# Side-chain swaps in a minibinder against a YxiE-like universal stress protein

The target was the universal stress protein YxiE-like from Haliotis.

Target sequence: MSKVLGVAVDGSDISNAAFEYALESLYKPGDTVVVIHVAEYHISIPAVGSSEVDKLCEEMKKRDEEISALTATYTNALRQKSISGKAVRPTGGKPGEVIVKTCKEEGISHIVMGTRGLGAFQRAILGSVSQYVLNHSSIPVTIIPKKA

Starting minibinder sequence: NVKEYPDTMTKSQLKILEDFYEKLEKGEYKEEDYKVAKELFDLVKKGAKYLTPYVKIGEEILEYLKKNAPLEEQNEVLAKYFKFLVDMNRKAQ

In silico complex, binder last:
């Protein structure tokens, strides 16, 4: 049966490795790929007036152009490989919560994402997003570590 | 087939937003316009899901302004913000 593969991306090398792994090792002809990008919006709004909102909007326009350029790199890769799919920019909570919710809404049957991985010390840090998804997902999760 | 954007707003949905911020720019607003703003934020979220993070920022701005600014400034900021949302949706089309 055809499946819907989800891939969480943020433009980092590890998320790109997760994207490449999904396409090379998990994708099969007939599958669709949903690229998920949860952009972070860090806005402190203690005092916003008319001039401040103009600056805010200009900054958000620039950020949107950056996000659009980022997601386009993945959708262009899908097009070049003739892979059906789309990019989504979901919101509605913390990134891990949003990814789990998006998997359900988009009918994703397997989610692939990167992790911060283990460093040289025994303090292993699985990114908070990856840890949340692993703990709360009702579908298979593949976590791609940093290259050894 | 690859889709880069979720659905964008229809022409009629955009006109509702344009009429609203133009009304605010002209000073033709009432104190109840903050309720209309909340409804229009919901309209944007339904019609252009990818704009939801910008809508949430707009809702936070509105809540701050309700507590800290006179109505005229609230409406001035809202007019600018809804114009920004319309511009963003048009760029995606």

All structures were generated by a model, and their binding effects were predicted rather than measured.

(1) The first variant, Y50S/Y54R/I61Y in binder helix 3, was predicted to be far less likely to bind than the starting design. Ser50 lost the packing of Tyr50 against target Arg89, while Arg54 traded the ring's packing on target Tyr41 and Asp64 for a hydrogen bond and a salt bridge. Tyr61 left target Val48 and reached Ile45, Pro46, Val53 and Leu56. The new contacts may not have repaid the lost aromatic packing, although no single swap could be blamed. The starting design remained the running best.

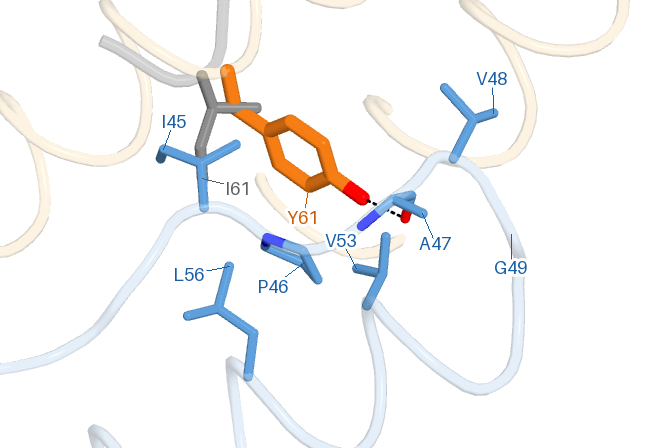
I61Y is shown with target Ile45, Pro46, Val48, Val53 and Leu56, with the old side chain gray, the new one orange and the target residues blue. Only one of the repeated predictions is pictured each time, with dashes for its possible hydrogen bonds; only those that persist from model to model count as bonds in the text.

(2) I57F/E60M/K80R left the modelled likelihood of binding about the same and was not kept. In binder helix 3, Phe57 held the isoleucine's contacts with target Ile43, Ile45 and Met60 and added Tyr41, and the new methionine lay against target Ile45 as the glutamate had. In helix 4, Arg80 preserved the salt bridge to target Asp54. Each new side chain appeared to do much the same job as the old one.

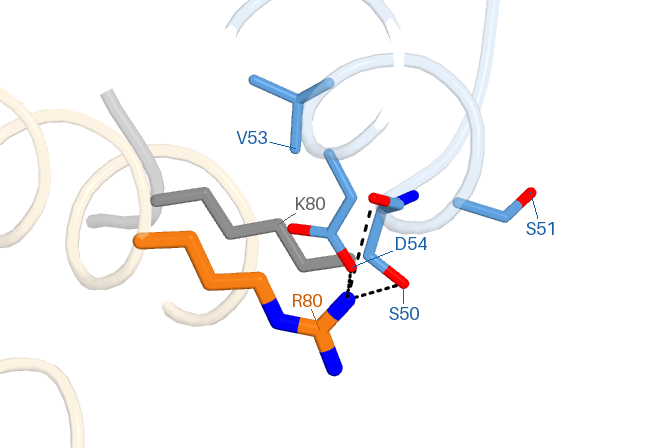
K80R is shown with target Ser50, Val53 and Asp54.

(3) Y50F alone, in helix 3, made no appreciable difference to predicted binding. Without its hydroxyl, the ring only grazed target Arg89, against which the tyrosine had packed. The hydroxyl therefore seemed dispensable, but the running best was unchanged.

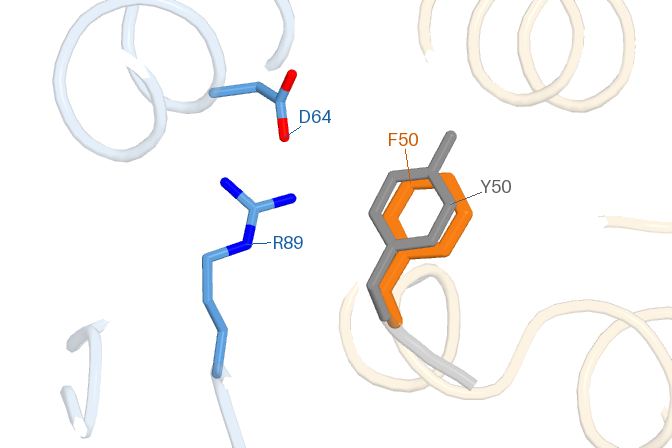
Y50F is shown with target Asp64 and Arg89.

(4) With P6D, in the N-terminal loop, the binder was more likely to bind, by the model. Pro6 had made no stable contact, whereas Asp6 formed a salt bridge with target Lys86. That attraction probably outweighed any repulsion from nearby target Glu106. This variant became the running best.

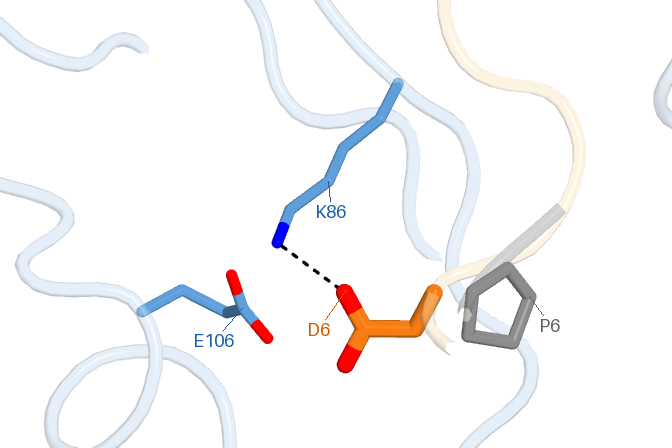
P6D is shown with target Lys86 and Glu106.

(5) The model judged K3E/L65D/F84Y much less likely to bind than the running best, and the swaps were dropped. Glu3 kept the loop's backbone hydrogen bonds to target Gly85 and Ala87 but no longer rested against Lys86. Asp65 put a charge in helix 3 beside the nonpolar target Ala47. In helix 4, Tyr84 hydrogen-bonded to target Glu58 and gave up the phenylalanine's contacts with Met60 and Lys61. Lost packing and an ill-placed charge were both plausible causes.

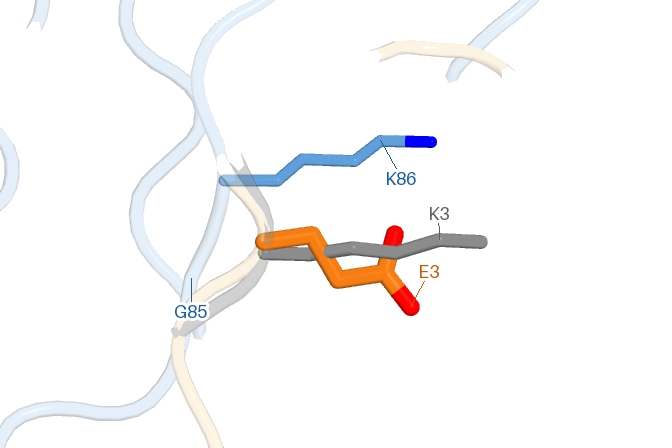
K3E is shown with target Gly85 and Lys86.

(6) E4D/K49R/M88L made predicted binding more likely, and all three swaps were carried forward. In the loop, the shorter Asp4 retained the hydrogen bond to target Thr75 and the salt bridge to Arg79, without the glutamate's packing. Arg49 in helix 3 just reached target Glu105, and its neighbour Tyr50 gained packing against target Arg89. Leu88 in helix 4 stayed on target Asp64 but left Lys61. These mixed changes did not clearly explain the gain.

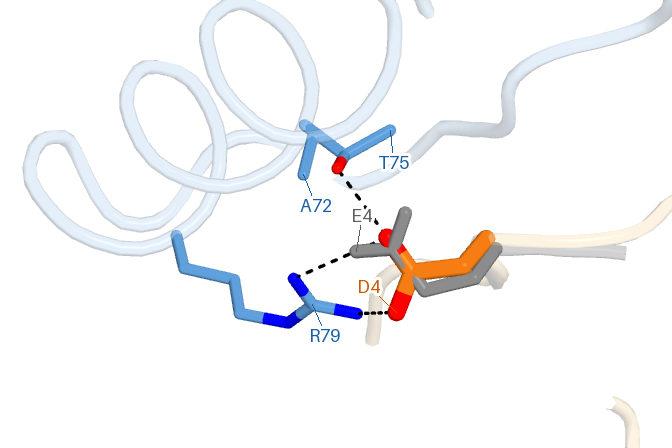
E4D is shown with target Ala72, Thr75 and Arg79.

(7) Y50F/A69K/Y81F was more likely to bind in the model and replaced the running best. Phe50 still lay against target Arg89, Lys69 in a binder loop brushed target Gly49, and Phe81 in helix 4 kept target Met60 while losing Cys57. Binder Glu73, itself unchanged, gained hydrogen bonds and packing with target Ser50, as binder Lys80 lost a hydrogen bond there. Since Y50F had been neutral in variant 3, the benefit probably came from the other swaps or from the combination.

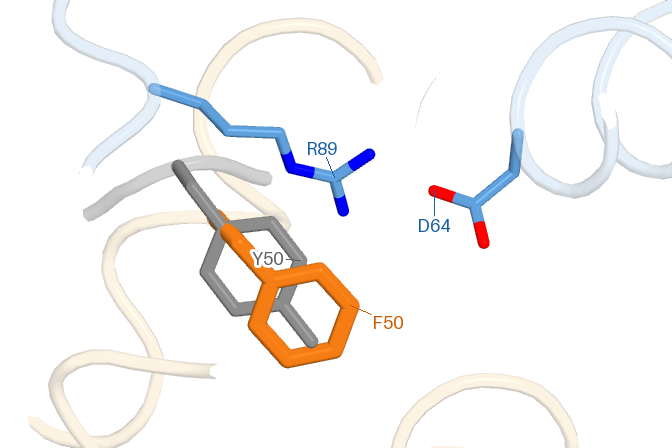
Y50F is shown beside target Asp64 and Arg89.

(8) N1S/I16L/A79V lowered the computed likelihood of binding and was set aside. At the binder's N terminus, Ser1 kept the backbone hydrogen bond to target Gly85 and added a hydrogen bond to Ser84. Binder positions 16 in helix 1 and 79 in helix 4 had no lasting contact with the target before or after. The swapped residues' contacts did not account for the decline, which may have arisen within the binder's own fold.

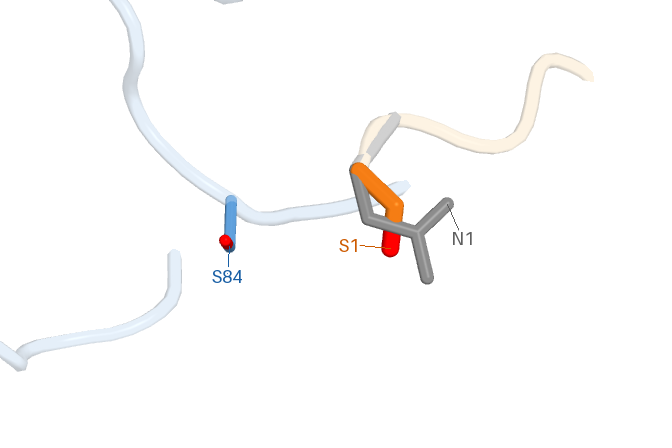
N1S is shown with target Ser84.

(9) V77K/F84Y/L88N, all in helix 4, gave a variant far less likely to bind, by the model. It could not be placed reliably on the target, so its contacts were unknown. Previously, Val77 had packed against target Gly49 and Val53, Phe84 against target Cys57, Met60 and Lys61, and Leu88 against target Asp64. Making all three more polar probably spoiled a nonpolar face of the helix, and the running best stood.

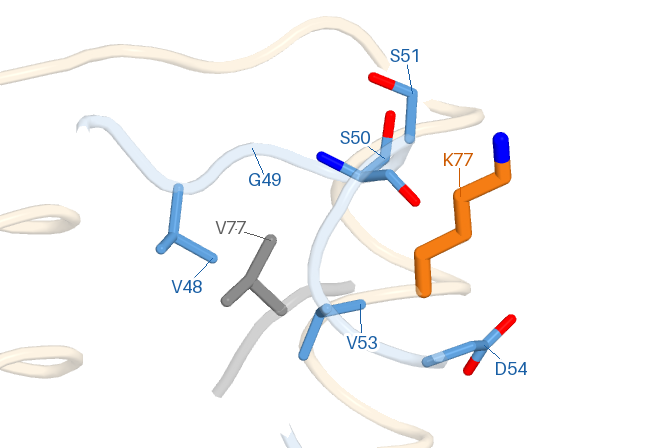
V77K is shown with target Gly49, Ser50, Val53 and Asp54, with the variant laid onto the earlier design's pose.

(10) The single swap F84Q, in helix 4, sharply reduced the predicted likelihood of binding and was not retained. The ring had spanned target Cys57, Met60 and Lys61, whereas the glutamine reached only Cys57, hydrogen-bonding to its backbone. Helix 3 was also affected: binder Tyr54 lost its packing and side-chain hydrogen bond with target Asp64, and binder Ile57 lost target Met60. A flexible amide apparently could not replace a broad nonpolar ring against this target helix.

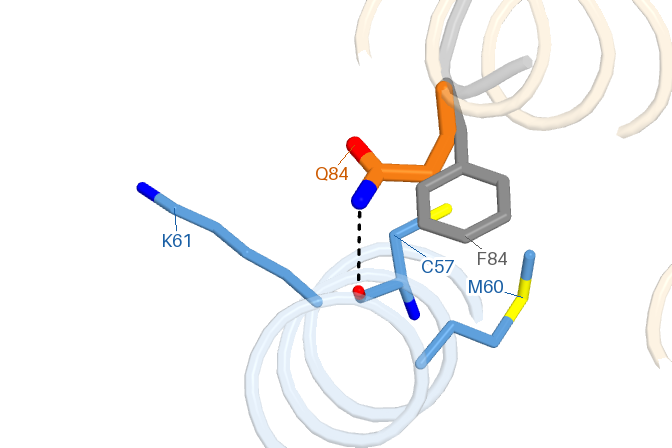
F84Q is shown with target Cys57, Met60 and Lys61.

(11) By the model, K3R/Y64L/K91R was about as likely to bind as the running best, which stayed in place. Arg3 kept the loop's backbone hydrogen bonds and packed against target Lys86, bringing like charges together. Leu64 in helix 3 held target Val48 but not Ala47. Arg91 in helix 4 reproduced the lysine's salt bridge to target Glu65. Small gains and losses may have cancelled.

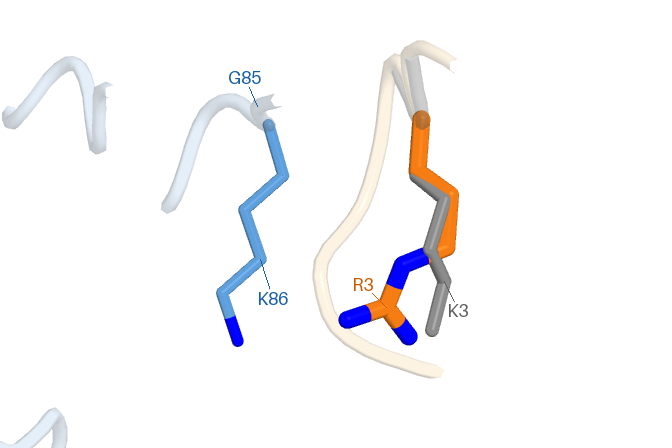
K3R is shown with target Gly85 and Lys86.

(12) N1S by itself left predicted binding essentially unchanged and was not adopted. Ser1 again added a hydrogen bond to target Ser84 and kept the backbone pairing with Gly85, which needs no particular side chain. This suggested that the decline in variant 8 involved I16L, A79V or both.

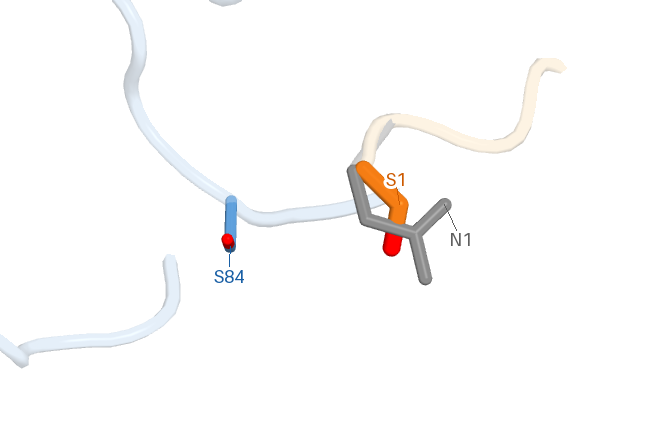
N1S is shown beside target Ser84.

(13) Binding became far less likely in the model with N1G/D4E/I57S, and the variant was discarded. Gly1 kept the backbone bond to target Gly85, and Glu4 kept the polar contacts with target Thr75 and Arg79 while adding packing on Ala72 and Thr75. In helix 3, Ile57 had packed against target Ile43 and Met60, but Ser57 only skimmed Ile45 and Met60. A small polar residue in this hydrophobic patch was the likeliest cause, although that swap was not tested alone.

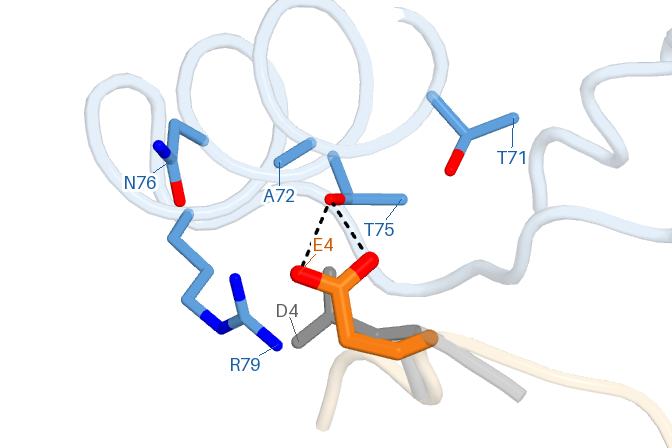
D4E is shown with target Ala72, Thr75 and Arg79.

(14) L88M, which restored the original helix 4 residue, was neither more nor less likely to bind, by the model. Methionine and leucine both packed against target Asp64, and Leu88 was retained. The gain in variant 6 thus probably owed more to E4D or K49R than to M88L.

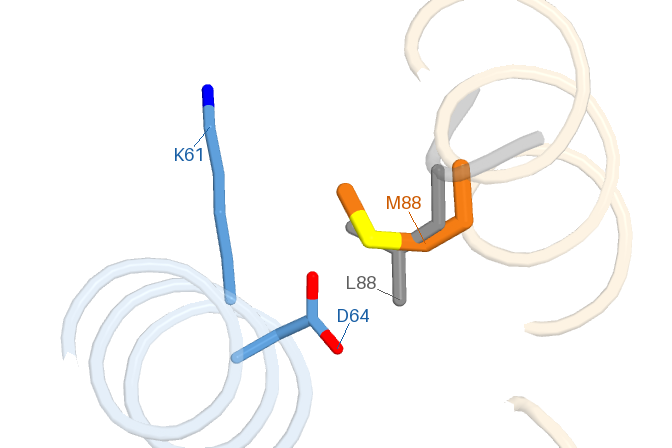
L88M is shown with target Lys61 and Asp64.

(15) V2M, in the N-terminal loop, was predicted to be less likely to bind. Met2 kept the valine's packing against target Thr75, Leu78 and Arg79 and extended to Gly85 and Lys86, but the backbone hydrogen bond to Arg79 was lost. The longer side chain may have shifted the loop, so that wider contact brought a poorer fit. Val2 was kept.

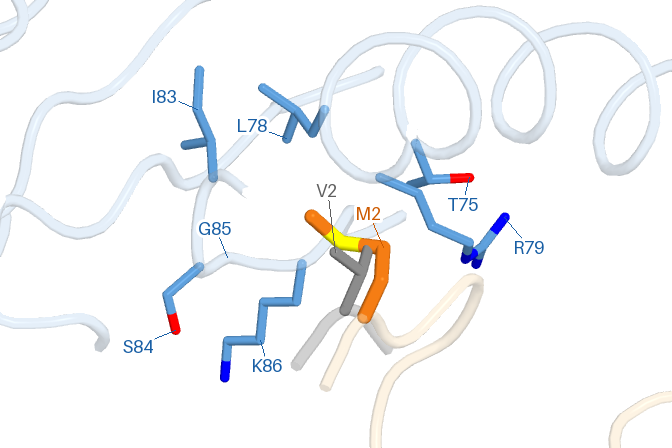
V2M is shown with target Thr75, Leu78, Arg79, Gly85 and Lys86.

(16) D4S/E60Q/V77F made the binder much less likely to bind, according to the model, and was not taken forward. Ser4 in the loop exchanged the salt bridge with target Arg79 for a hydrogen bond and lost Thr75. Gln60 in helix 3 made only glancing contact with target Ile45, and the bulkier Phe77 in helix 4 kept target Val53 but lost Gly49. Binder Ile61 and Tyr64 also came away from target Val48 and Ala47, respectively. The missing charge pair and looser packing along this target loop could both have contributed.

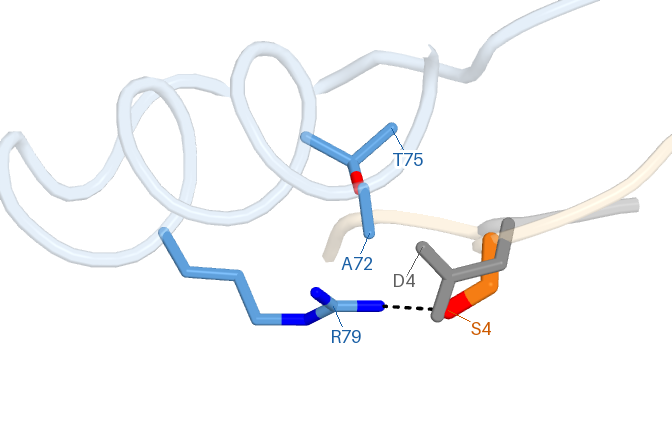
D4S is shown with target Ala72, Thr75 and Arg79.

The best design overall was variant 7, which carried E4D/P6D/K49R/Y50F/A69K/Y81F/M88L. It was predicted to be far more likely to bind than the starting design, and its interface was modelled with confidence.

Final sequence: NVKDYDDTMTKSQLKILEDFYEKLEKGEYKEEDYKVAKELFDLVKKGARFLTPYVKIGEEILEYLKKNKPLEEQNEVLAKFFKFLVDLNRKAQ

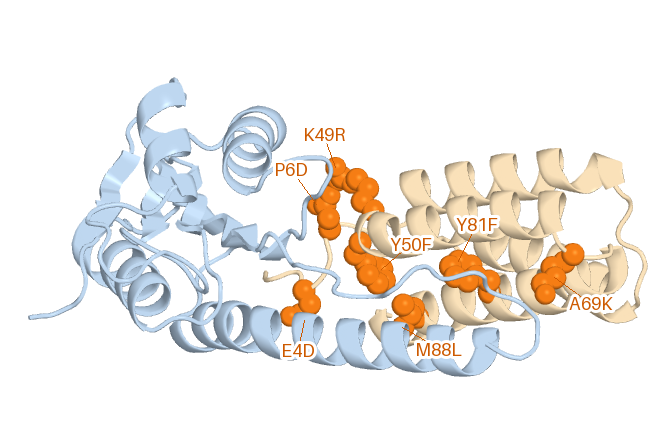
The whole final complex is shown with the target pale blue, the binder pale orange and the side chains that differ from the start as orange spheres.

The predictions favored a binder with a nonpolar helical face centred on target Met60. The clearest requirement was binder Phe84, lying across target Cys57, Met60 and Lys61: glutamine there was strongly disfavored, as were both variants containing Tyr84. Binder Tyr54, Ile57, Ile61, Val77 and Phe81 extended this face, although they were changed only in combinations. Those variants pointed toward an aromatic ring at 54, a sizeable hydrophobic side chain at 57 and a compact one at 77, and away from polar or charged replacements.

In the binder's N-terminal loop, the predictions favored backbone pairing with target Gly85 and Ala87, valine over the longer methionine at position 2, and Asp6 opposite target Lys86. They also suggested, less firmly, keeping an acidic residue at 4 opposite target Arg79. Conservative swaps at binder positions 1, 50 and 88 were tolerated. Extra contacts did not reliably improve predicted binding, and the changes to avoid were those that gave up the central hydrophobic packing or the loop's anchoring to target Arg79.